# Substitutions in a minibinder against a bacterial methylated-DNA--protein-cysteine methyltransferase

The binder covered two neighboring patches on a bacterial methylated-DNA--protein-cysteine methyltransferase, a DNA repair protein. One was a glycine- and threonine-containing loop running into a helix, and the other was rich in lysine and arginine. All structures here were modelled, and every effect on binding was judged from a computer's assessment of the predicted interface, with nothing measured.

Target sequence: MNEVQMKCETTIGTIFISATSDYITRIFWTKAPVSFVSLDSRTKEAILIKKAKKQIDEYLAGKRKEFDLPIFYEGTTFQKEVWRELCNIPYGKTINYSELAIKVKRPKAVRAVGSANGKNPLSIVVPCHRVIGKSGELSGYAGGVKIKEALLKLEGLK

Starting binder, 74 residues: MSIVRRIARRYGPRYSLRQLDRMLDRAERAELRAQRRGASEREQERLSILAYAIIDMIDRAEEREEREQRRRRR

Predicted starting complex, target first:
Amino acid sequence: MNEVQMKCETTIGTIFISATSDYITRIFWTKAPVSFVSLDSRTKEAILIKKAKKQIDEYLAGKRKEFDLPIFYEGTTFQKEVWRELCNIPYGKTINYSELAIKVKRPKAVRAVGSANGKNPLSIVVPCHRVIGKSGELSGYAGGVKIKEALLKLEGLK
Amino acid sequence: MSIVRRIARRYGPRYSLRQLDRMLDRAERAELRAQRRGASEREQERLSILAYAIIDMIDRAEEREEREQRRRRR
């Protein structure tokens, strides 16, 4: 219902984290069209954003491999199926886009799966960076190839 | 019954991949708007069916391009 965001600095650059009182709803590289909340705020939304920020910092420092956050993503039925399967890709593992298409039971829908992967609203926490091209291509990541490569290297894959 | 597959078969050949990409984007936005305004389950299902039909059209268009490329190889 009431969604707010916070601009957060990390070791890989600036991210914007959005939340409602109950859920993290967006983690992305550009601001969302919602109001900002200050770091000083004690609202449920601000507390949840700071929890997400802390866990992301731990992950980026190599001290966390899984997230413990209430997440909610708006999306089409197809997009949500793709994003749900992304959440099943373990830390330190990758799949290619054809394998992801198979996991969502549409083995021919590789282009559509790639598009949904790139529209992931919860960067890092929903691990779209763990999907790569068949030949190892890193294109299609919303944060850019350099950030995708950095996340994969952190996880021991580059 | 595969209403998604029937729509894709009938209408898919009329559109290029670029047109289909734009159509999918528009269908996605329509489905999201319906979810946000609390549209009926029936309306949301119809919009989901449309989005899946466009996805199937994209799949068929990619198969056509693949077949054409195979015919050009020696």

The binder's helix 2 lay along the target's E74–T77 and reached Q79, R111 and K119. Helix 3 met the target's T77, F78 and E81 and its R106–A112 stretch. Each candidate carried one or more substitutions in the binder and was compared with the parent, the best design up to that point.

## E31W

E31W lowered the binder's predicted affinity and was dropped. In helix 2 of the parent, E31 rested against the target's T76 and hydrogen-bonded to both the side chain and the backbone of T77. With tryptophan there, the binder could not be placed reliably. A carboxylate suits the donors exposed at the start of a target helix, and the bulky indole probably could not replace it.

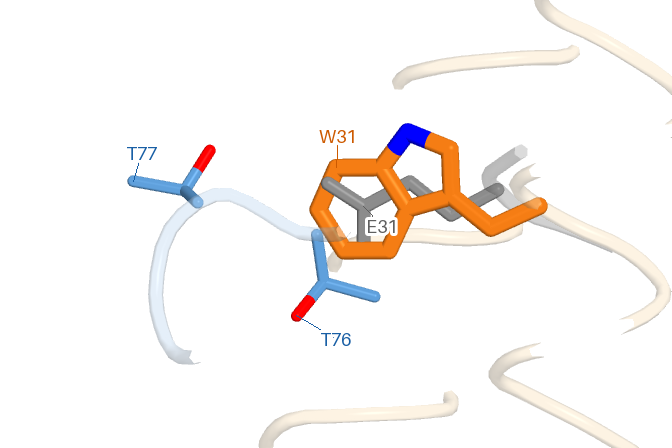
E31W beside the target's T76 and T77, with the old side chain in gray, the new one in orange and target residues in blue. Here and below, any dashes link polar atoms that lie close in one sampled model; a bond that most other predictions lack is treated as absent in the text.

## E63K

For the E63K candidate, computed affinity held roughly steady, and the parent was kept. E63, in helix 3, had formed a salt bridge with the target's K108. Lysine put a like charge near K108 instead, and the binder's D59 lost contact with the target's A109. The bridge apparently contributed little, perhaps because flexible charged side chains can turn toward water.

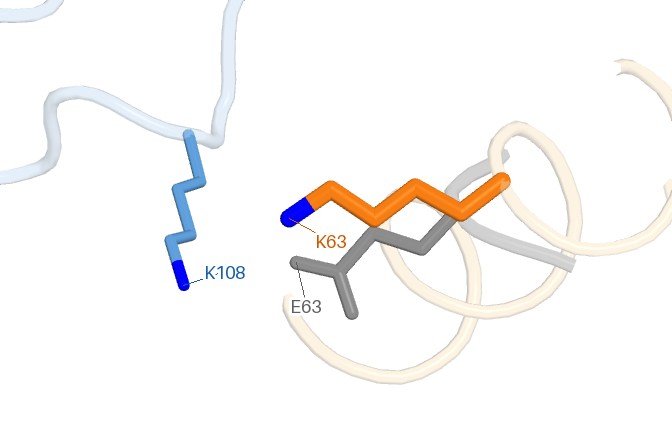
E63K with the target's K108.

## Q35N, R36N and E62F

The predicted verdict on Q35N, R36N and E62F together was strongly unfavorable, and all were discarded. In helix 2, Q35 had hydrogen-bonded to the backbone of the target's G75, and R36 had paired with its E74. In helix 3, E62 had lain against the target's R111.

No dependable binding arrangement emerged. Asparagine is shorter than both helix 2 residues and lacks arginine's charge, while phenylalanine removed an acid beside R111. Any of these changes could have been responsible.

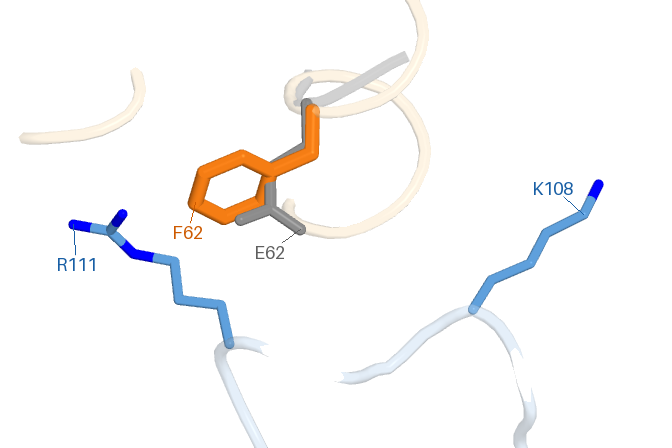
E62F with the target's K108 and R111, the candidate laid onto the parent's pose.

## S48L and Y52V

Between the parent and the S48L/Y52V candidate, the parent was by far the better predicted binder, and it stayed. In helix 3, S48 had only grazed the target's T77. Y52 had lain against the target's T77, F78 and R106 while hydrogen-bonding to E81 and the F78 backbone.

The candidate's position on the target was uncertain. Valine offers neither a ring nor a hydroxyl, making Y52V the likelier cause, although crowding by L48 could not be excluded.

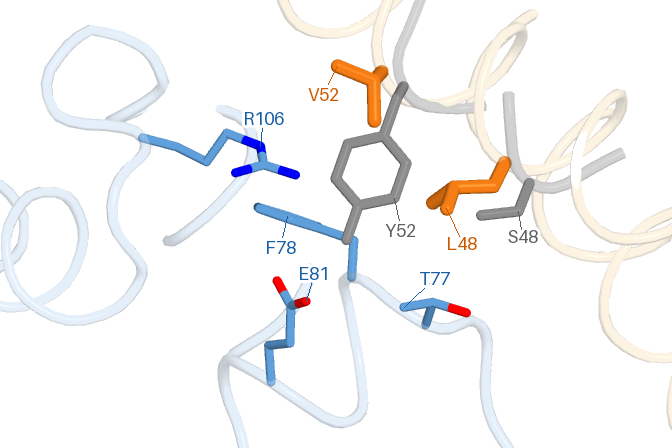
Y52V and S48L with the target's T77, F78, E81 and R106.

## L32E

L32E sharply lowered predicted affinity and was not kept. L32, in helix 2, had covered the target's E74 and G75, and the glutamate version found no trustworthy fit. Glycine leaves the backbone open for a nonpolar side chain to rest on. Glutamate probably gave up that packing while bringing a negative charge close to E74.

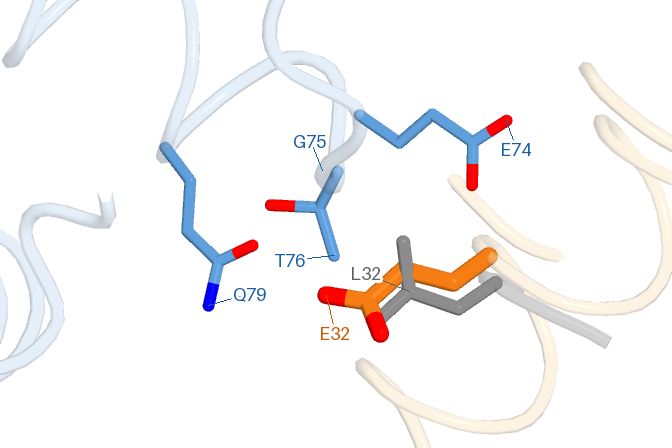
L32E with the target's E74, G75, T76 and Q79.

## E62D

With E62D, modelled affinity declined, so the parent stood. The binder's E62 had packed along the target's R111, whereas D62 made only marginal contact. Both residues are acidic, which suggested that the extra methylene of glutamate mattered for lying against the arginine.

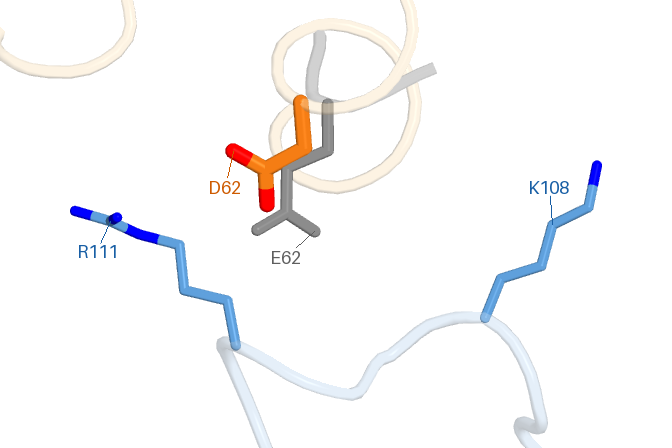
E62D with the target's K108 and R111.

## E31R and Y52D

For E31R with Y52D, the computed verdict was heavily unfavorable, and neither was carried forward. The binder's E31 and Y52 had both engaged the start of the target helix around T77, and without them the model could not settle on a complex. Arginine cannot accept hydrogen bonds as glutamate does, and aspartate put a short acid where a ring had met the target's F78 and a hydroxyl its E81. Both were plausible causes.

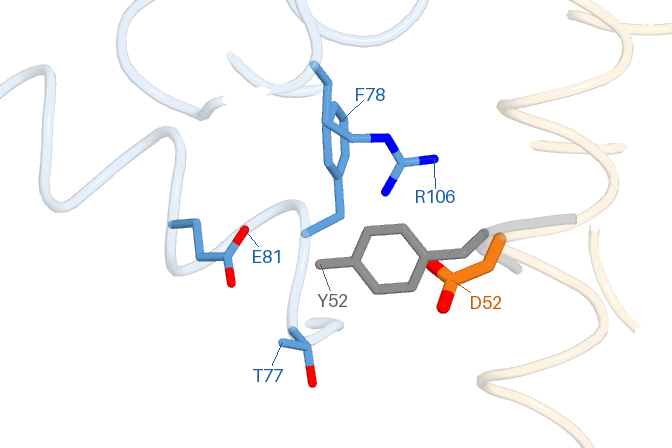
Y52D with the target's T77, F78, E81 and R106.

## D25N, L32K and D56E

Of the parent and the D25N/L32K/D56E candidate, the parent was expected to bind much better and was retained. The binder's D25 and D56 had formed salt bridges with the target's K119 and R106, respectively, and L32 had covered its E74 and G75.

This candidate also lacked a credible docked structure. D25N removed a charge, D56E lengthened an acid, and L32K placed a charge at a packing site. Lysine might in principle have paired with E74, but any such benefit did not rescue the combination.

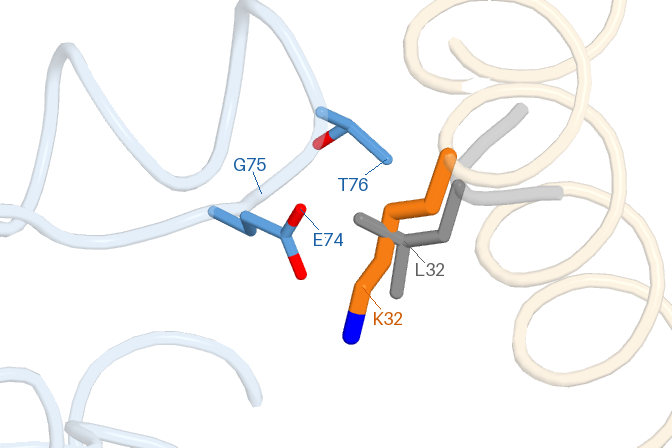
L32K with the target's E74, G75 and T76.

## Y52T

Y52T alone reduced predicted affinity and was rejected. The tyrosine had spanned the target's T77, F78, E81 and R106, while the threonine left the binding mode unresolved. Threonine keeps a hydroxyl but holds it close to the binder's backbone. Together with the valine and aspartate candidates, this suggested that the site needed tyrosine's reach and broad ring.

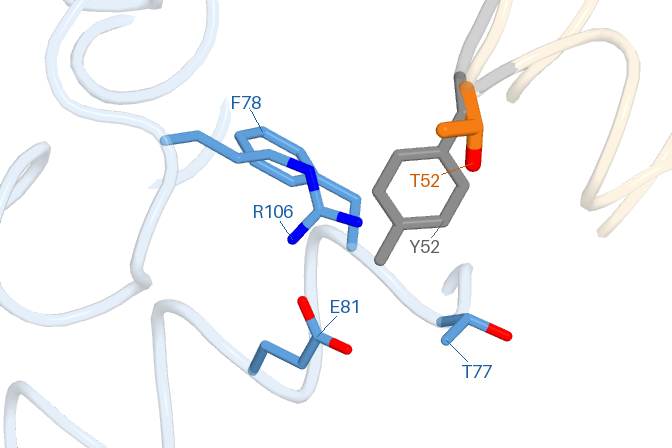
Y52T with the target's T77, F78, E81 and R106.

## L32I

For the L32I candidate, predicted affinity improved, and it became the parent. Isoleucine covered the target's E74 and G75 just as leucine had, so the contact partners did not explain the gain. Branching nearer the backbone may have fitted the loop more closely. A preference for nonpolar packing here also agreed with the glutamate and lysine candidates.

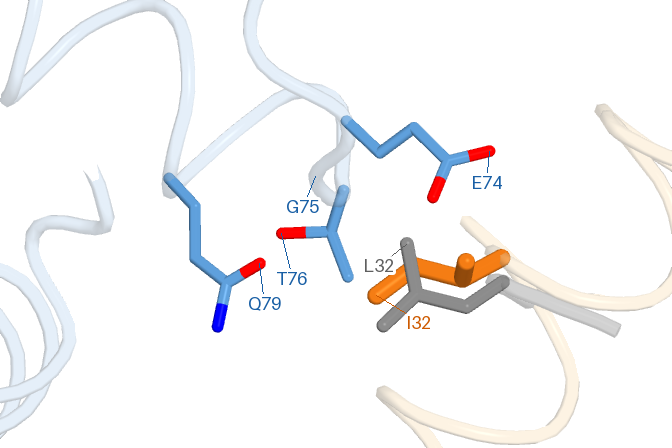
L32I with the target's E74, G75, T76 and Q79.

## D25E and D59T

The modelled verdict on D25E with D59T was favorable, and both joined L32I in the parent. In helix 2, the salt bridge from D25 to the target's K119 gave way to a glancing contact from E25. In helix 3, D59 had rested on the target's K108 and A109, whereas T59 packed against K108 and hydrogen-bonded to its backbone.

A threonine hydroxyl can donate a hydrogen bond, which a charged aspartate cannot. That may have outweighed the lost bridge, but neither substitution was tested alone.

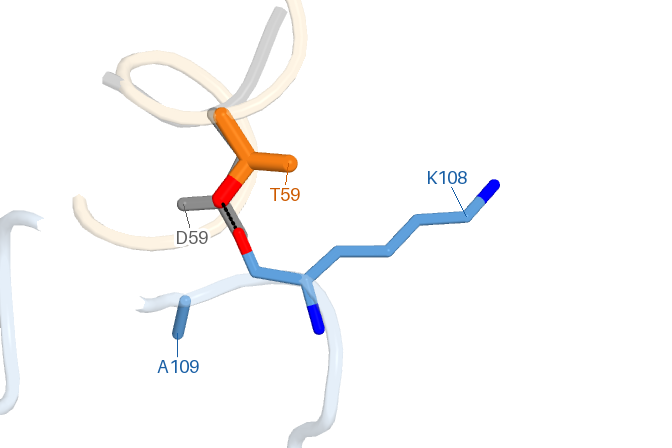
D59T with the target's K108 and A109.

## V4P, I49A and Q69R

Between the parent and the V4P/I49A/Q69R candidate, the better predicted binder was the candidate, and all three substitutions were carried forward. Position 4 in helix 1 and positions 49 and 69 in helix 3 made no consistent contact with the target before or after. Contacts therefore gave no explanation, though an indirect effect on the binder's own fold was possible.

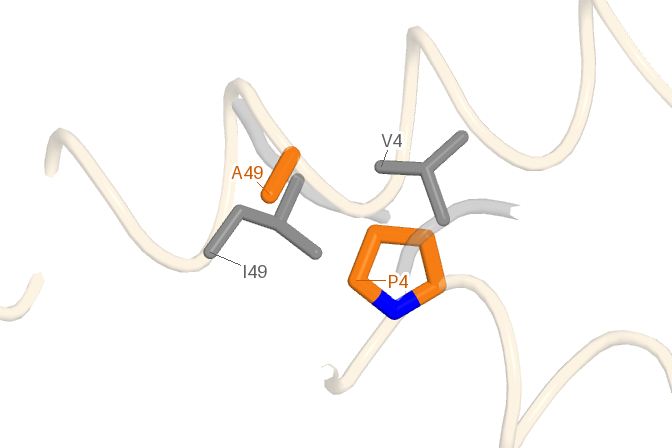
V4P and I49A, with the parent laid onto the new pose and no target residue near enough to draw.

## I54L, I55V and T59P

Together, I54L, I55V and T59P lowered computed affinity and were set aside. All lay in helix 3. Position 54 stayed clear of the target, V55 kept the contacts of I55 with the target's F78 and A112, and P59 still lay against its K108.

With the partners unchanged, the cause was unclear. Proline lacks threonine's hydroxyl and tends to disrupt the middle of a helix, so T59P was a reasonable suspect.

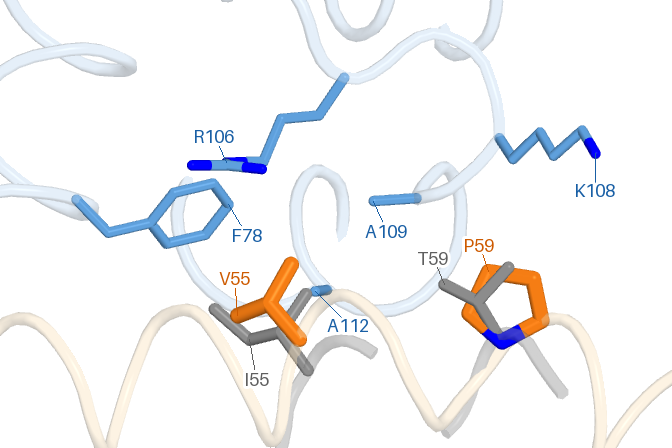
I55V and T59P with the target's F78, R106, K108, A109 and A112.

## E25V, I55F and E62D

With E25V, I55F and E62D, expected affinity fell steeply, and the parent remained. V25 lost the slight contact E25 had made with the target's K119. F55 still met the target's F78 and A112, and D62 formed a salt bridge with its R111 in place of the packing by E62. Elsewhere, the binder's L17 came away from R111, and its Y52 from the target's T77.

The larger ring at position 55 may have pushed neighboring contacts apart. However, E62D had already been unfavorable alone, so the blame could not be assigned to I55F. The new salt bridge did not make up for the losses.

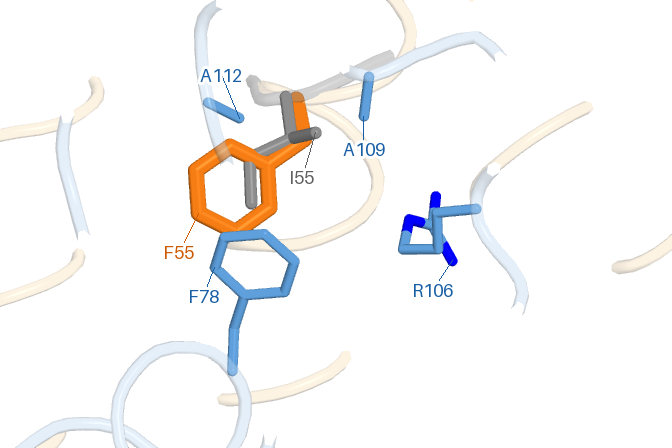
I55F with the target's F78, R106, A109 and A112.

## Q44L

The predicted verdict on Q44L was neutral, and it was not adopted. Neither glutamine nor leucine at this helix 3 position made lasting contact with the target. The binder's I32 lost a contact with the target's T76, at no evident cost.

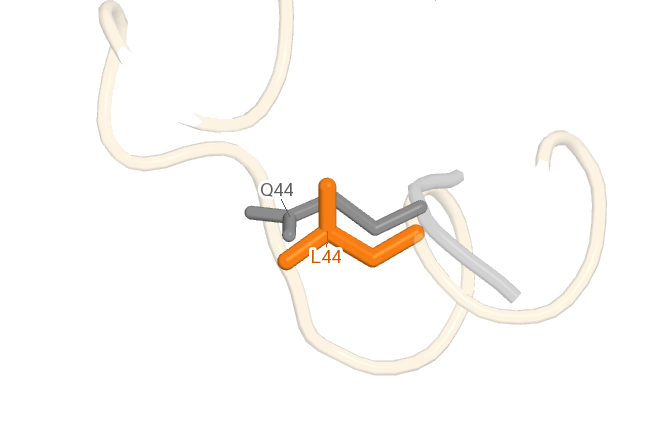
Q44L, with no target residue near enough to draw.

## A51V and I55V

Of the parent and the A51V/I55V candidate, neither was clearly the better predicted binder, so the parent was kept. In helix 3, A51 had made no regular target contact, while V51 brushed the target's T76 and F78. V55 met the target's F78 and A112 as I55 had. Valine therefore seemed tolerable at position 55, although the added bulk at 51 may have offset a small loss.

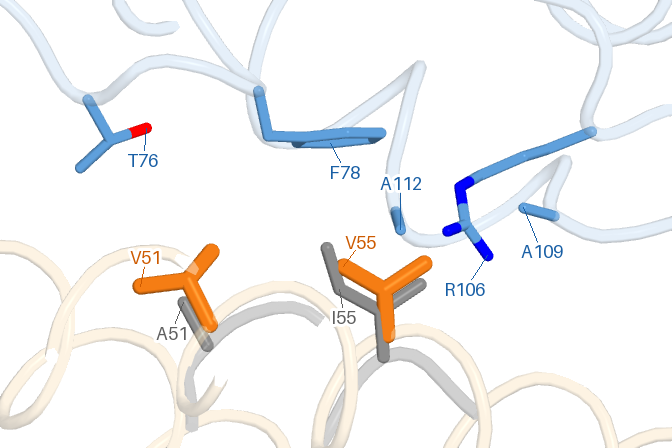
I55V and A51V with the target's T76, F78, R106, A109 and A112.

## The resulting design

The best design overall carried V4P, D25E, L32I, I49A, D59T and Q69R. It was predicted to bind far better than the starting binder, and its interface was modelled with confidence.

Final binder: MSIPRRIARRYGPRYSLRQLDRMLERAERAEIRAQRRGASEREQERLSALAYAIIDMITRAEEREERERRRRRR

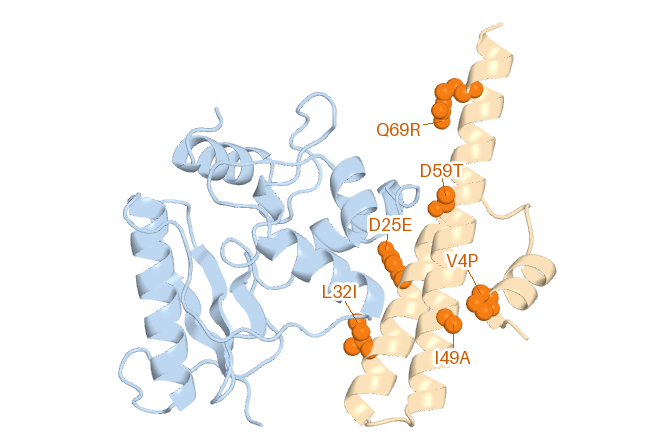
The whole final complex, with the target in pale blue, the binder in pale orange and the side chains that differ from the start as orange spheres.

## What the predictions favored for this target

At the target's E74–E81 patch, the predictions favored a branched nonpolar residue at binder position 32, with isoleucine the best tried. They also favored glutamate at 31 to hydrogen-bond with the target's T77, and tyrosine at 52 to cover its F78 and reach its E81. The binder's Q35 and R36 held the target's G75 backbone and E74, though neither was tested alone.

At the basic patch, the favored design had an aliphatic residue at 55 against the target's F78 and A112, threonine at 59 against its K108, and glutamate at 62 along its R111. The binder's L17 and I58 also packed against R111. Its D21, E28 and D56 paired with the target's R111, K119 and R106, respectively. Not every salt bridge appeared necessary: the one from position 63 was lost at little predicted cost, and the one from 25 was lost in an improved candidate.

The predictions argued against charge at binder position 32, tryptophan at 31, small residues at 52 and a shorter acid at 62. Phenylalanine at 55 and proline at 59 also warranted caution, though each appeared only alongside other substitutions.